Client: Which surface of phosphoglycerate mutase does this minibinder cover? Here are the sequences.

Target: MKTIYFVRHGRTLFNHLWKVQGISDTPLTDIGEQKAAELGAVFKAQNISFDAAYTSDLGRTRRTSRLILDNSANPDLSPIETKNLREVSFGMFEGDPNDEAWGRVSEEMNIPELRGDSPDEIKIRALAALKELDTTGLAESYDDVKTRINAILSVFAHAKEETFLAVSHGLYISCLIYMLSEEKIHVSAIENTSVTKVIFENGVFKIAYIGRTENL

Starting binder: NEEVEDPFELASDYLKYLAEYSKDPNGRKFAAEKRAEFKEEYNEAVENGEEIELEDLKEEFEDIIDEFEEKYGLDKMAKRIYNDIKRILQ

This is the structural model for those sequences.
Amino acid sequence: MKTIYFVRHGRTLFNHLWKVQGISDTPLTDIGEQKAAELGAVFKAQNISFDAAYTSDLGRTRRTSRLILDNSANPDLSPIETKNLREVSFGMFEGDPNDEAWGRVSEEMNIPELRGDSPDEIKIRALAALKELDTTGLAESYDDVKTRINAILSVFAHAKEETFLAVSHGLYISCLIYMLSEEKIHVSAIENTSVTKVIFENGVFKIAYIGRTENL
Amino acid sequence: NEEVEDPFELASDYLKYLAEYSKDPNGRKFAAEKRAEFKEEYNEAVENGEEIELEDLKEEFEDIIDEFEEKYGLDKMAKRIYNDIKRILQ
């Protein structure tokens, strides 16, 4: 049996400004850093040790992983950076106000239920439309994200380690849940610095819980 | 409060952005030093029971960014963020 603790990075400047933040990167806020350090202490207090740690290669997840690990039972672990844990790339929409970006997709692709404050499940289903509008060639559909999710899950399935920290991003983790649940779990949002626990047993990845900050 | 903007925190977060993401190492050092001074002044005012006027905070912040831009420049994304923050602080 393997256990993977997926963590959404701490709050950032773009989260504060409500801007689209995929491959764009801004620093954690002071509160975001505090919450990441506190999460590390929660893992430690609950006697949860990590055999290995992974992070996306973006600054906000790297910083979050370091803060968690420094305050955990495993301060000497060095997280492995991978593009397979990156947030969904939003292409030309990166850095735009959230309402404007999703509003443009809604209007131009005729998706009237889509708004900036829509649940992640609606945004996941709209990613293909966003990619179709994107002129940069960098935007990702849900299928593109699934390919990266399956790649990192294969790494965990074949690794010798049993307990993993995996620091990633909100919409990515929502895509993970959507995929693992066969599109039956409809995630509204993943909180900053929250934990989604996945168990690998008998060749199957299963969701144990979504979005906890305690009782891990 | 989920809808409350904190002008000091927003300005401080932007200085942190420059301290971490500016291409020029001297610019990063400048931004980090100015952020530390900005936070110290704010903390001292709060400790002494002083009120900080939004207009004074905005003026100090803009003076710091004007100096940063003159010495080190602002890239396209940094300018976009700064303009957004200025509108919020109006």
């Amino acid at each position: 049996m393997k256990t993977i603790y997926f963590v959404r990075h701490g709050r950032t400047l773009f989260n504060h400004l409500w801007k689209v933040q995929g491959i764009s990167d801004t620093p954690l806020t002071d509160i975001g850093e505090q919450k990441a350090a506190e999460l590390g202490a929660v893992f430690k207090a609950q006697n949860i040790s990590f055999d290995a740690a992974y992070t996306s290669d973006l600054g906000r997840t790297r910083r979050t992983s370091r803060l968690i690990l420094d305050n955990s039972a495993n301060p000497d672990l060095s997280p492995i950076e991978t593009k397979n844990l990156r947030e969904v790339s939003f292409g030309m929409f990166e850095g735009d106000p959230n309402d404007e970006a999703w509003g443009r997709v809604s209007e131009e692709m005729n998706i009237p239920e889509l708004r900036g404050d829509s649940p992640d499940e609606i945004k996941i289903r709209a990613l293909a439309a966003l990619k179709e509008l994107d002129t940069t060639g960098l935007a990702e559909s849900y299928d593109d994200v699934k390919t990266r999710i399956n790649a990192i899950l294969s790494v965990f399935a074949h690794a010798k380690e049993e307990t993993f920290l995996a620091v990633s991003h909100g919409l990515y983790i929502s895509c993970l849940i959507y995929m693992l649940s066969e599109e039956k779990i409809h995630v509204s949002a993943i909180e900053n610095t929250s934990v989604t626990k996945v168990i690998f047993e008998n060749g199957v990845f299963k969701i144990a819980y979504i979005g906890r900050t305690e009782n891990l | 409060n989920e809808e409350v903007e904190d002008p000091f925190e927003l300005a401080s977060d932007y200085l942190k952005y420059l301290a971490e993401y500016s291409k020029d190492p001297n610019g990063r050092k400048f931004a980090a030093e100015k952020r530390a001074e900005f936070k110290e002044e704010y903390n001292e005012a709060v400790e002494n029971g002083e009120e900080i006027e939004l207009e004074d905070l905005k003026e100090e912040f803009e003076d710091i960014i004007d100096e940063f831009e003159e010495k080190y420049g602002l890239d396209k994304m940094a300018k976009r963020i700064y303009n957004d923050i200025k509108r919020i602080l109006q």

Consultant: It covers a helical patch bearing the target's Leu13, Phe14, His16 and Leu17, the stretch from Asp25 to Glu33, and a loop around Asp96. Binder helices 1, 2 and 4 face this surface. Every structure and binding outcome here is computed, not measured. Each mutant is built on the running best and compared with it.

Client: What happens with E20T and I88V?

Consultant: Computed binding goes down. The binder's Glu20, in helix 1, rests against the target's Pro27, which the shorter threonine hardly reaches. In helix 4, valine loses Ile88's faint contact with target Leu17. Either loss could be responsible.

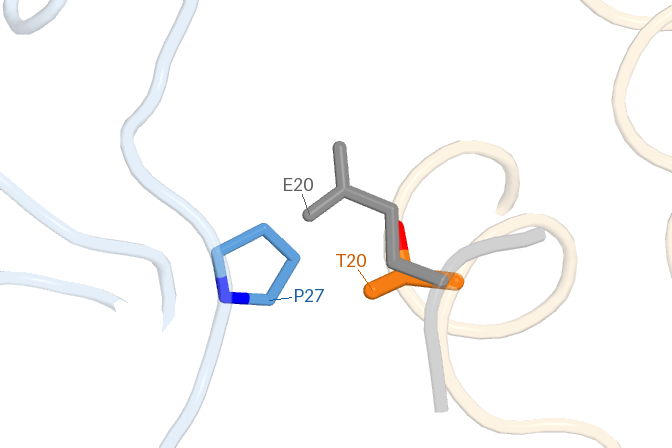
E20T beside target Pro27, with the old side chain gray, the new one orange and the target's residues blue. Here and below, any dashes link polar atoms that lie close in one sampled model; the discussion ignores those that don't recur across predictions.

Client: And E20D with D84P?

Consultant: It drops sharply. Aspartate also falls short of target Pro27, and proline removes the salt bridge from binder Asp84 to target Lys19. Lacking a backbone NH, proline may also distort helix 4. New contacts with target Ile31 and Leu17 don't compensate.

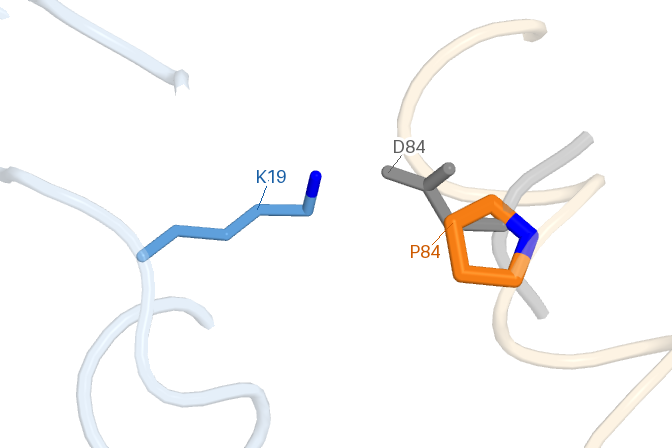
D84P beside target Lys19.

Client: How about Y14I with I81V?

Consultant: This mutant goes far down in computed binding. Binder Tyr14 grazes target Leu13, but isoleucine has no lasting contact. Position 81, in helix 4, shifts from target Phe14 to Leu17, while binder Met77 picks up Phe14. Binder Tyr21 also stops leaning on target Asp25, hinting that helix 1 sits differently.

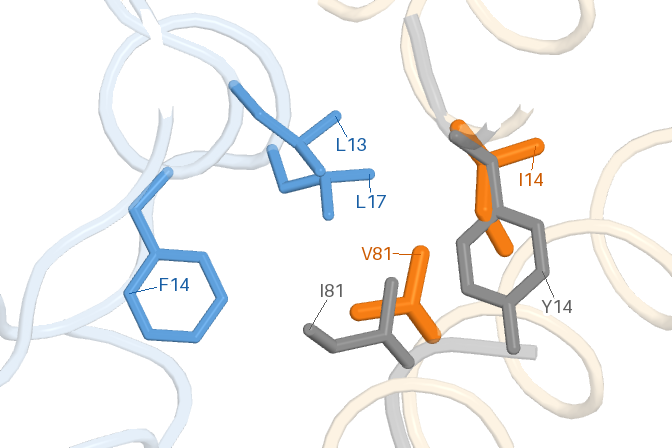
I81V and Y14I with target Leu13, Phe14 and Leu17.

Client: What do R35Y and I81L do?

Consultant: They bring a large fall in computed binding. Binder Arg35, in helix 2, forms a salt bridge with target Asp30, whereas neutral tyrosine offers just a hydrogen bond. Leu81 keeps target Phe14 and adds Lys19, and binder Met77 again reaches Phe14. The lost charge pair is a plausible cause, but the leucine may contribute.

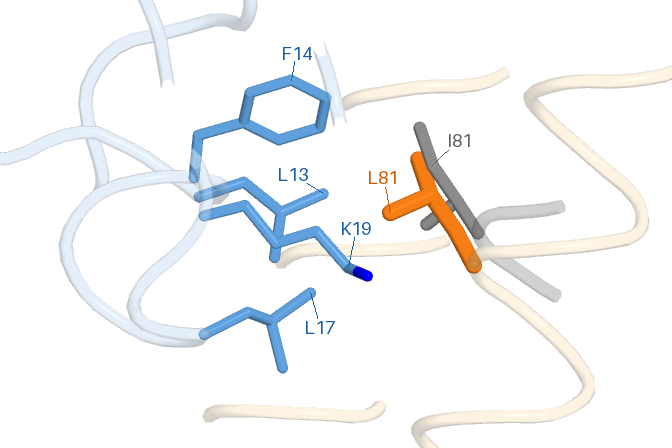
I81L with target Leu13, Phe14, Leu17 and Lys19.

Client: What about A11M, in helix 1?

Consultant: Computed binding holds about level. Neither side chain stays in contact with the target, so the extra bulk adds nothing to the interface.

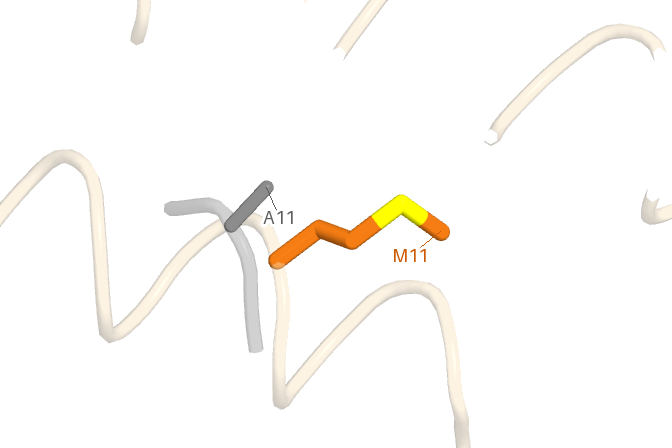
A11M, with no target residue near enough to draw.

Client: And K16N with R35M?

Consultant: Computed binding goes down steeply. Binder Lys16 lies against target Pro27, hydrogen-bonds to the Leu28 backbone and forms salt bridges with Asp30 and Glu33. Asparagine, short and neutral, only brushes Pro27 and Leu28, while Met35 loses Asp30. Taking two positive charges from this acidic patch probably explains the fall.

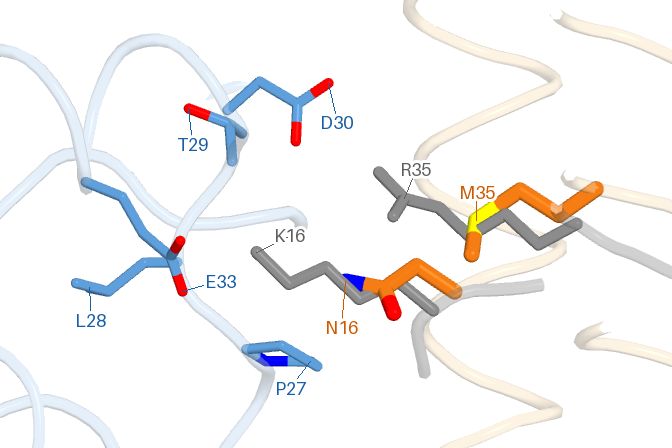
K16N and R35M with target Pro27, Leu28, Thr29, Asp30 and Glu33.

Client: How does S12T fare?

Consultant: There is little change in computed binding. This helix 1 position makes no lasting target contact with either residue.

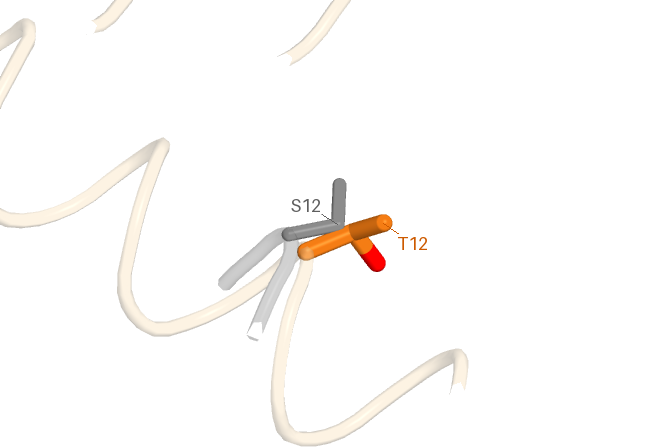
S12T, with no target residue within drawing range.

Client: What comes of L10F with I81V?

Consultant: Computed binding stays about the same. In helix 1, phenylalanine covers target His16 and Leu17 as leucine does. Val81 keeps target Phe14, joined by binder Met77. Since valine is tolerated here, Y14I becomes the likelier cause of the earlier drop, though neither is tested alone.

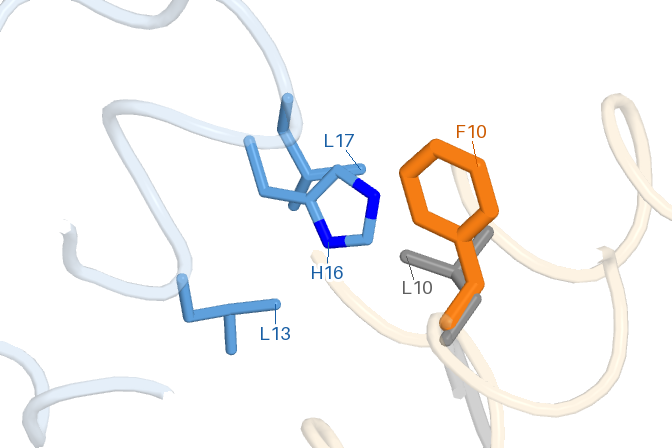
L10F with target Leu13, His16 and Leu17.

Client: And L10P with D84H?

Consultant: That pair sends computed binding down. Pro10 keeps target His16, loses Leu17 and may strain helix 1. His84 replaces the salt bridge to target Lys19 with a hydrogen bond, and lies against Lys19 and Leu17. Binder Met77 gains target Phe14 and Gly95, and binder Ile85 gains Leu17, apparently without repaying the losses.

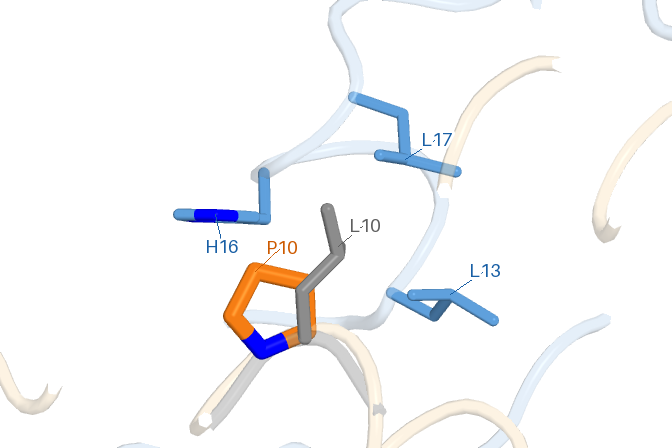
L10P with target Leu13, His16 and Leu17.

Client: What about E5K with R35N?

Consultant: Down goes computed binding. Lys5, in helix 1, meets target His16 more fully than glutamate does, but Asn35 loses target Asp30. I suspect that broken salt bridge outweighs the new contact.

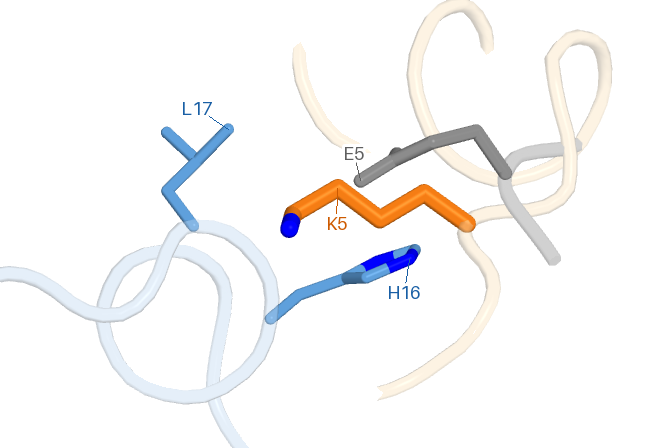
E5K with target His16 and Leu17.

Client: What does I81T do?

Consultant: Computed binding goes up, and this mutant becomes the running best. Ile81 presses on target Phe14, while the smaller, more polar threonine only skims Leu13, Phe14, Leu17 and Lys19. Binder Met77 now meets target Phe14 and Gly95, and binder Ile85 meets Leu17. Helix 4 may settle better, but the same gains appear with L10P and D84H, and similarly sized valine brings no rise in its pairings, so the explanation is incomplete.

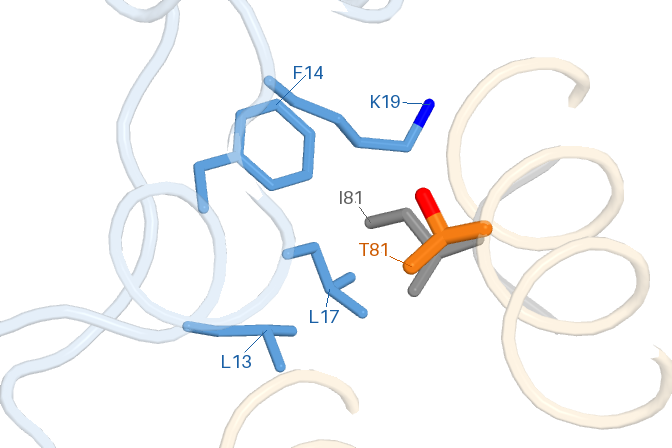
I81T with target Leu13, Phe14, Leu17 and Lys19.

Client: With Thr81 carried forward, how do E2N and I85F fare?

Consultant: They take computed binding down. Asn2, near the binder's N-terminus, gains a contact with target Trp18, and binder Thr81 gains Phe14. However, Phe85 hardly meets target Leu17, where isoleucine sits snugly. The rigid ring may fit that spot poorly.

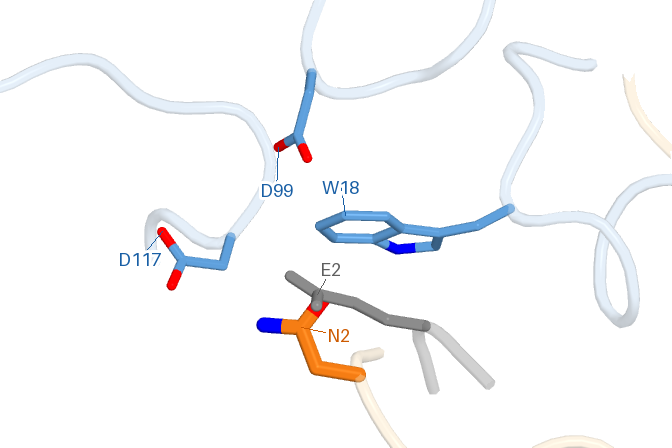
E2N with target Trp18, Asp99 and Asp117.

Client: And R35Y alone?

Consultant: Computed binding goes down. The salt bridge to target Asp30 again becomes a hydrogen bond, and this time the cost belongs to that one mutation. Together with the methionine and asparagine mutants, it suggests that Asp30 prefers a positive partner here.

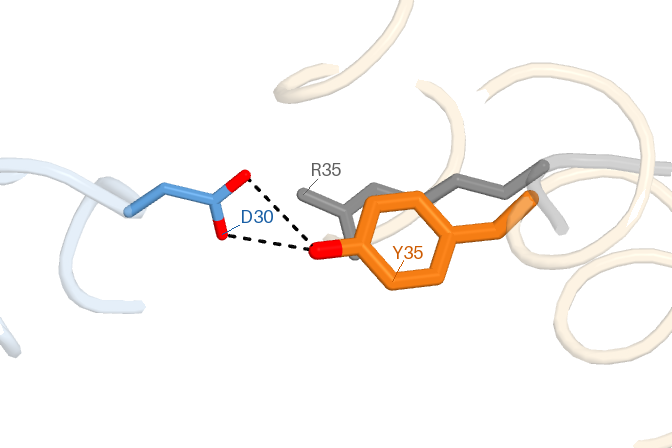
R35Y beside target Asp30.

Client: What about R35P with I85P?

Consultant: Computed binding plunges, and the predictions give no reliable placement for the binder, so its new contacts are unknown. The mutations remove the side chains that engage target Asp30 and Leu17, and prolines could disrupt both helices 2 and 4.

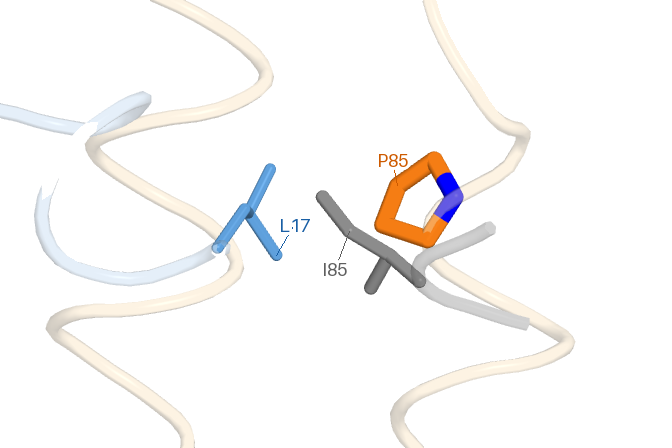
I85P beside target Leu17, with the mutant overlaid on the earlier design's pose.

Client: How does E40A do?

Consultant: Computed binding is essentially unchanged. This helix 2 position has no persistent target contact before or after, so its charge seems dispensable.

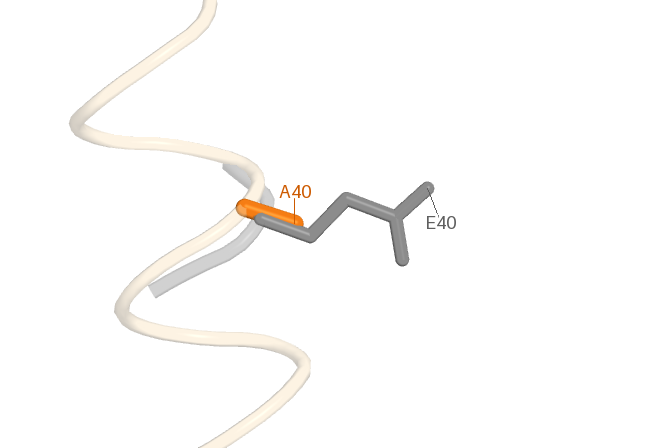
E40A, with no target residue close enough to show.

Client: And D13A with Y14F?

Consultant: Computed binding goes up, making this the running best. Binder Asp13 hydrogen-bonds to target His16 and touches Thr29, whereas alanine nestles against target Leu13. Binder Phe14 grazes that leucine just as tyrosine does. Binder Glu9 gains target Thr29 and Ile31, though binder Lys16 loses its bridge to Asp30. A small nonpolar residue may let helix 1 seat better, but neither mutation can be credited separately.

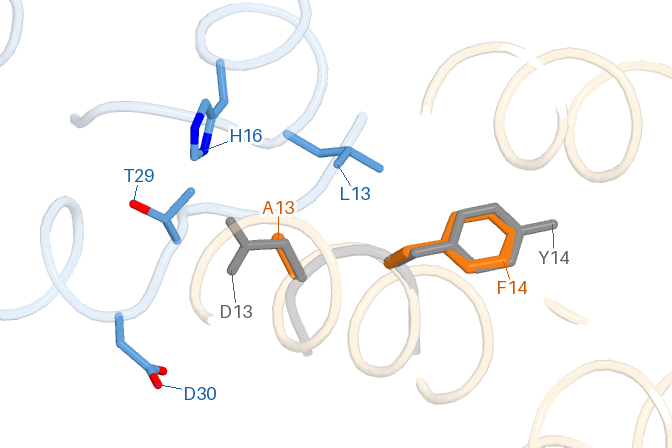
D13A and Y14F with target Leu13, His16, Thr29 and Asp30.

Client: Which design is best overall?

Consultant: The one carrying I81T, D13A and Y14F. Its computed binding is far above the starting binder's, and its interface is predicted with confidence.

Final binder: NEEVEDPFELASAFLKYLAEYSKDPNGRKFAAEKRAEFKEEYNEAVENGEEIELEDLKEEFEDIIDEFEEKYGLDKMAKRTYNDIKRILQ

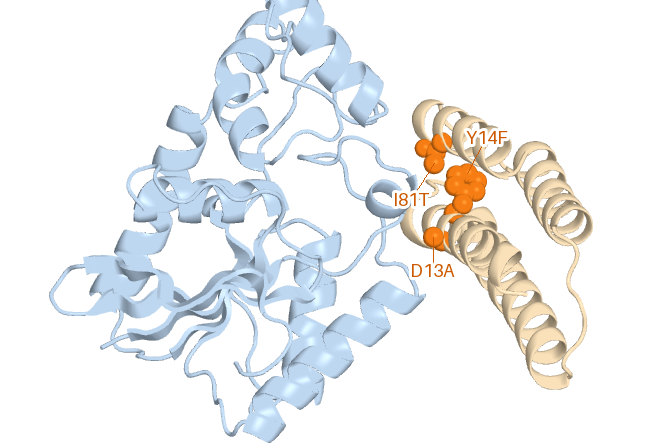
The final complex, with the target pale blue, the binder pale orange and side chains that differ from the start as orange spheres.

Client: So what does this target want from a binder?

Consultant: The predictions favor a nonpolar center bordered by matched charges. In helix 1, they favor leucine or phenylalanine at 10 against target His16 and Leu17, and alanine at 13 paired with phenylalanine at 14. Binder Glu9 hydrogen-bonds to target Thr29, while binder Tyr17 and Tyr21 cover target Thr26 and Pro27, although those three binder positions are never varied. In helix 4, threonine is favored at 81, with binder Met77 on target Phe14 and binder Ile85 on target Leu17.

The target's acidic patch appears to want long, positive side chains: binder Arg35 and Lys39 for Asp30, and binder Lys16 for Glu33. Elsewhere, binder Asp84 pairs with target Lys19, and binder Arg80 with target Asp96. Binder positions 11, 12 and 40 tolerate the changes tried.

The predictions argue most directly against losing the charge at 35. On evidence from paired mutations, they also disfavor helical prolines, neutral residues at 16 or 84, shorter side chains at 20, isoleucine at 14 and phenylalanine at 85.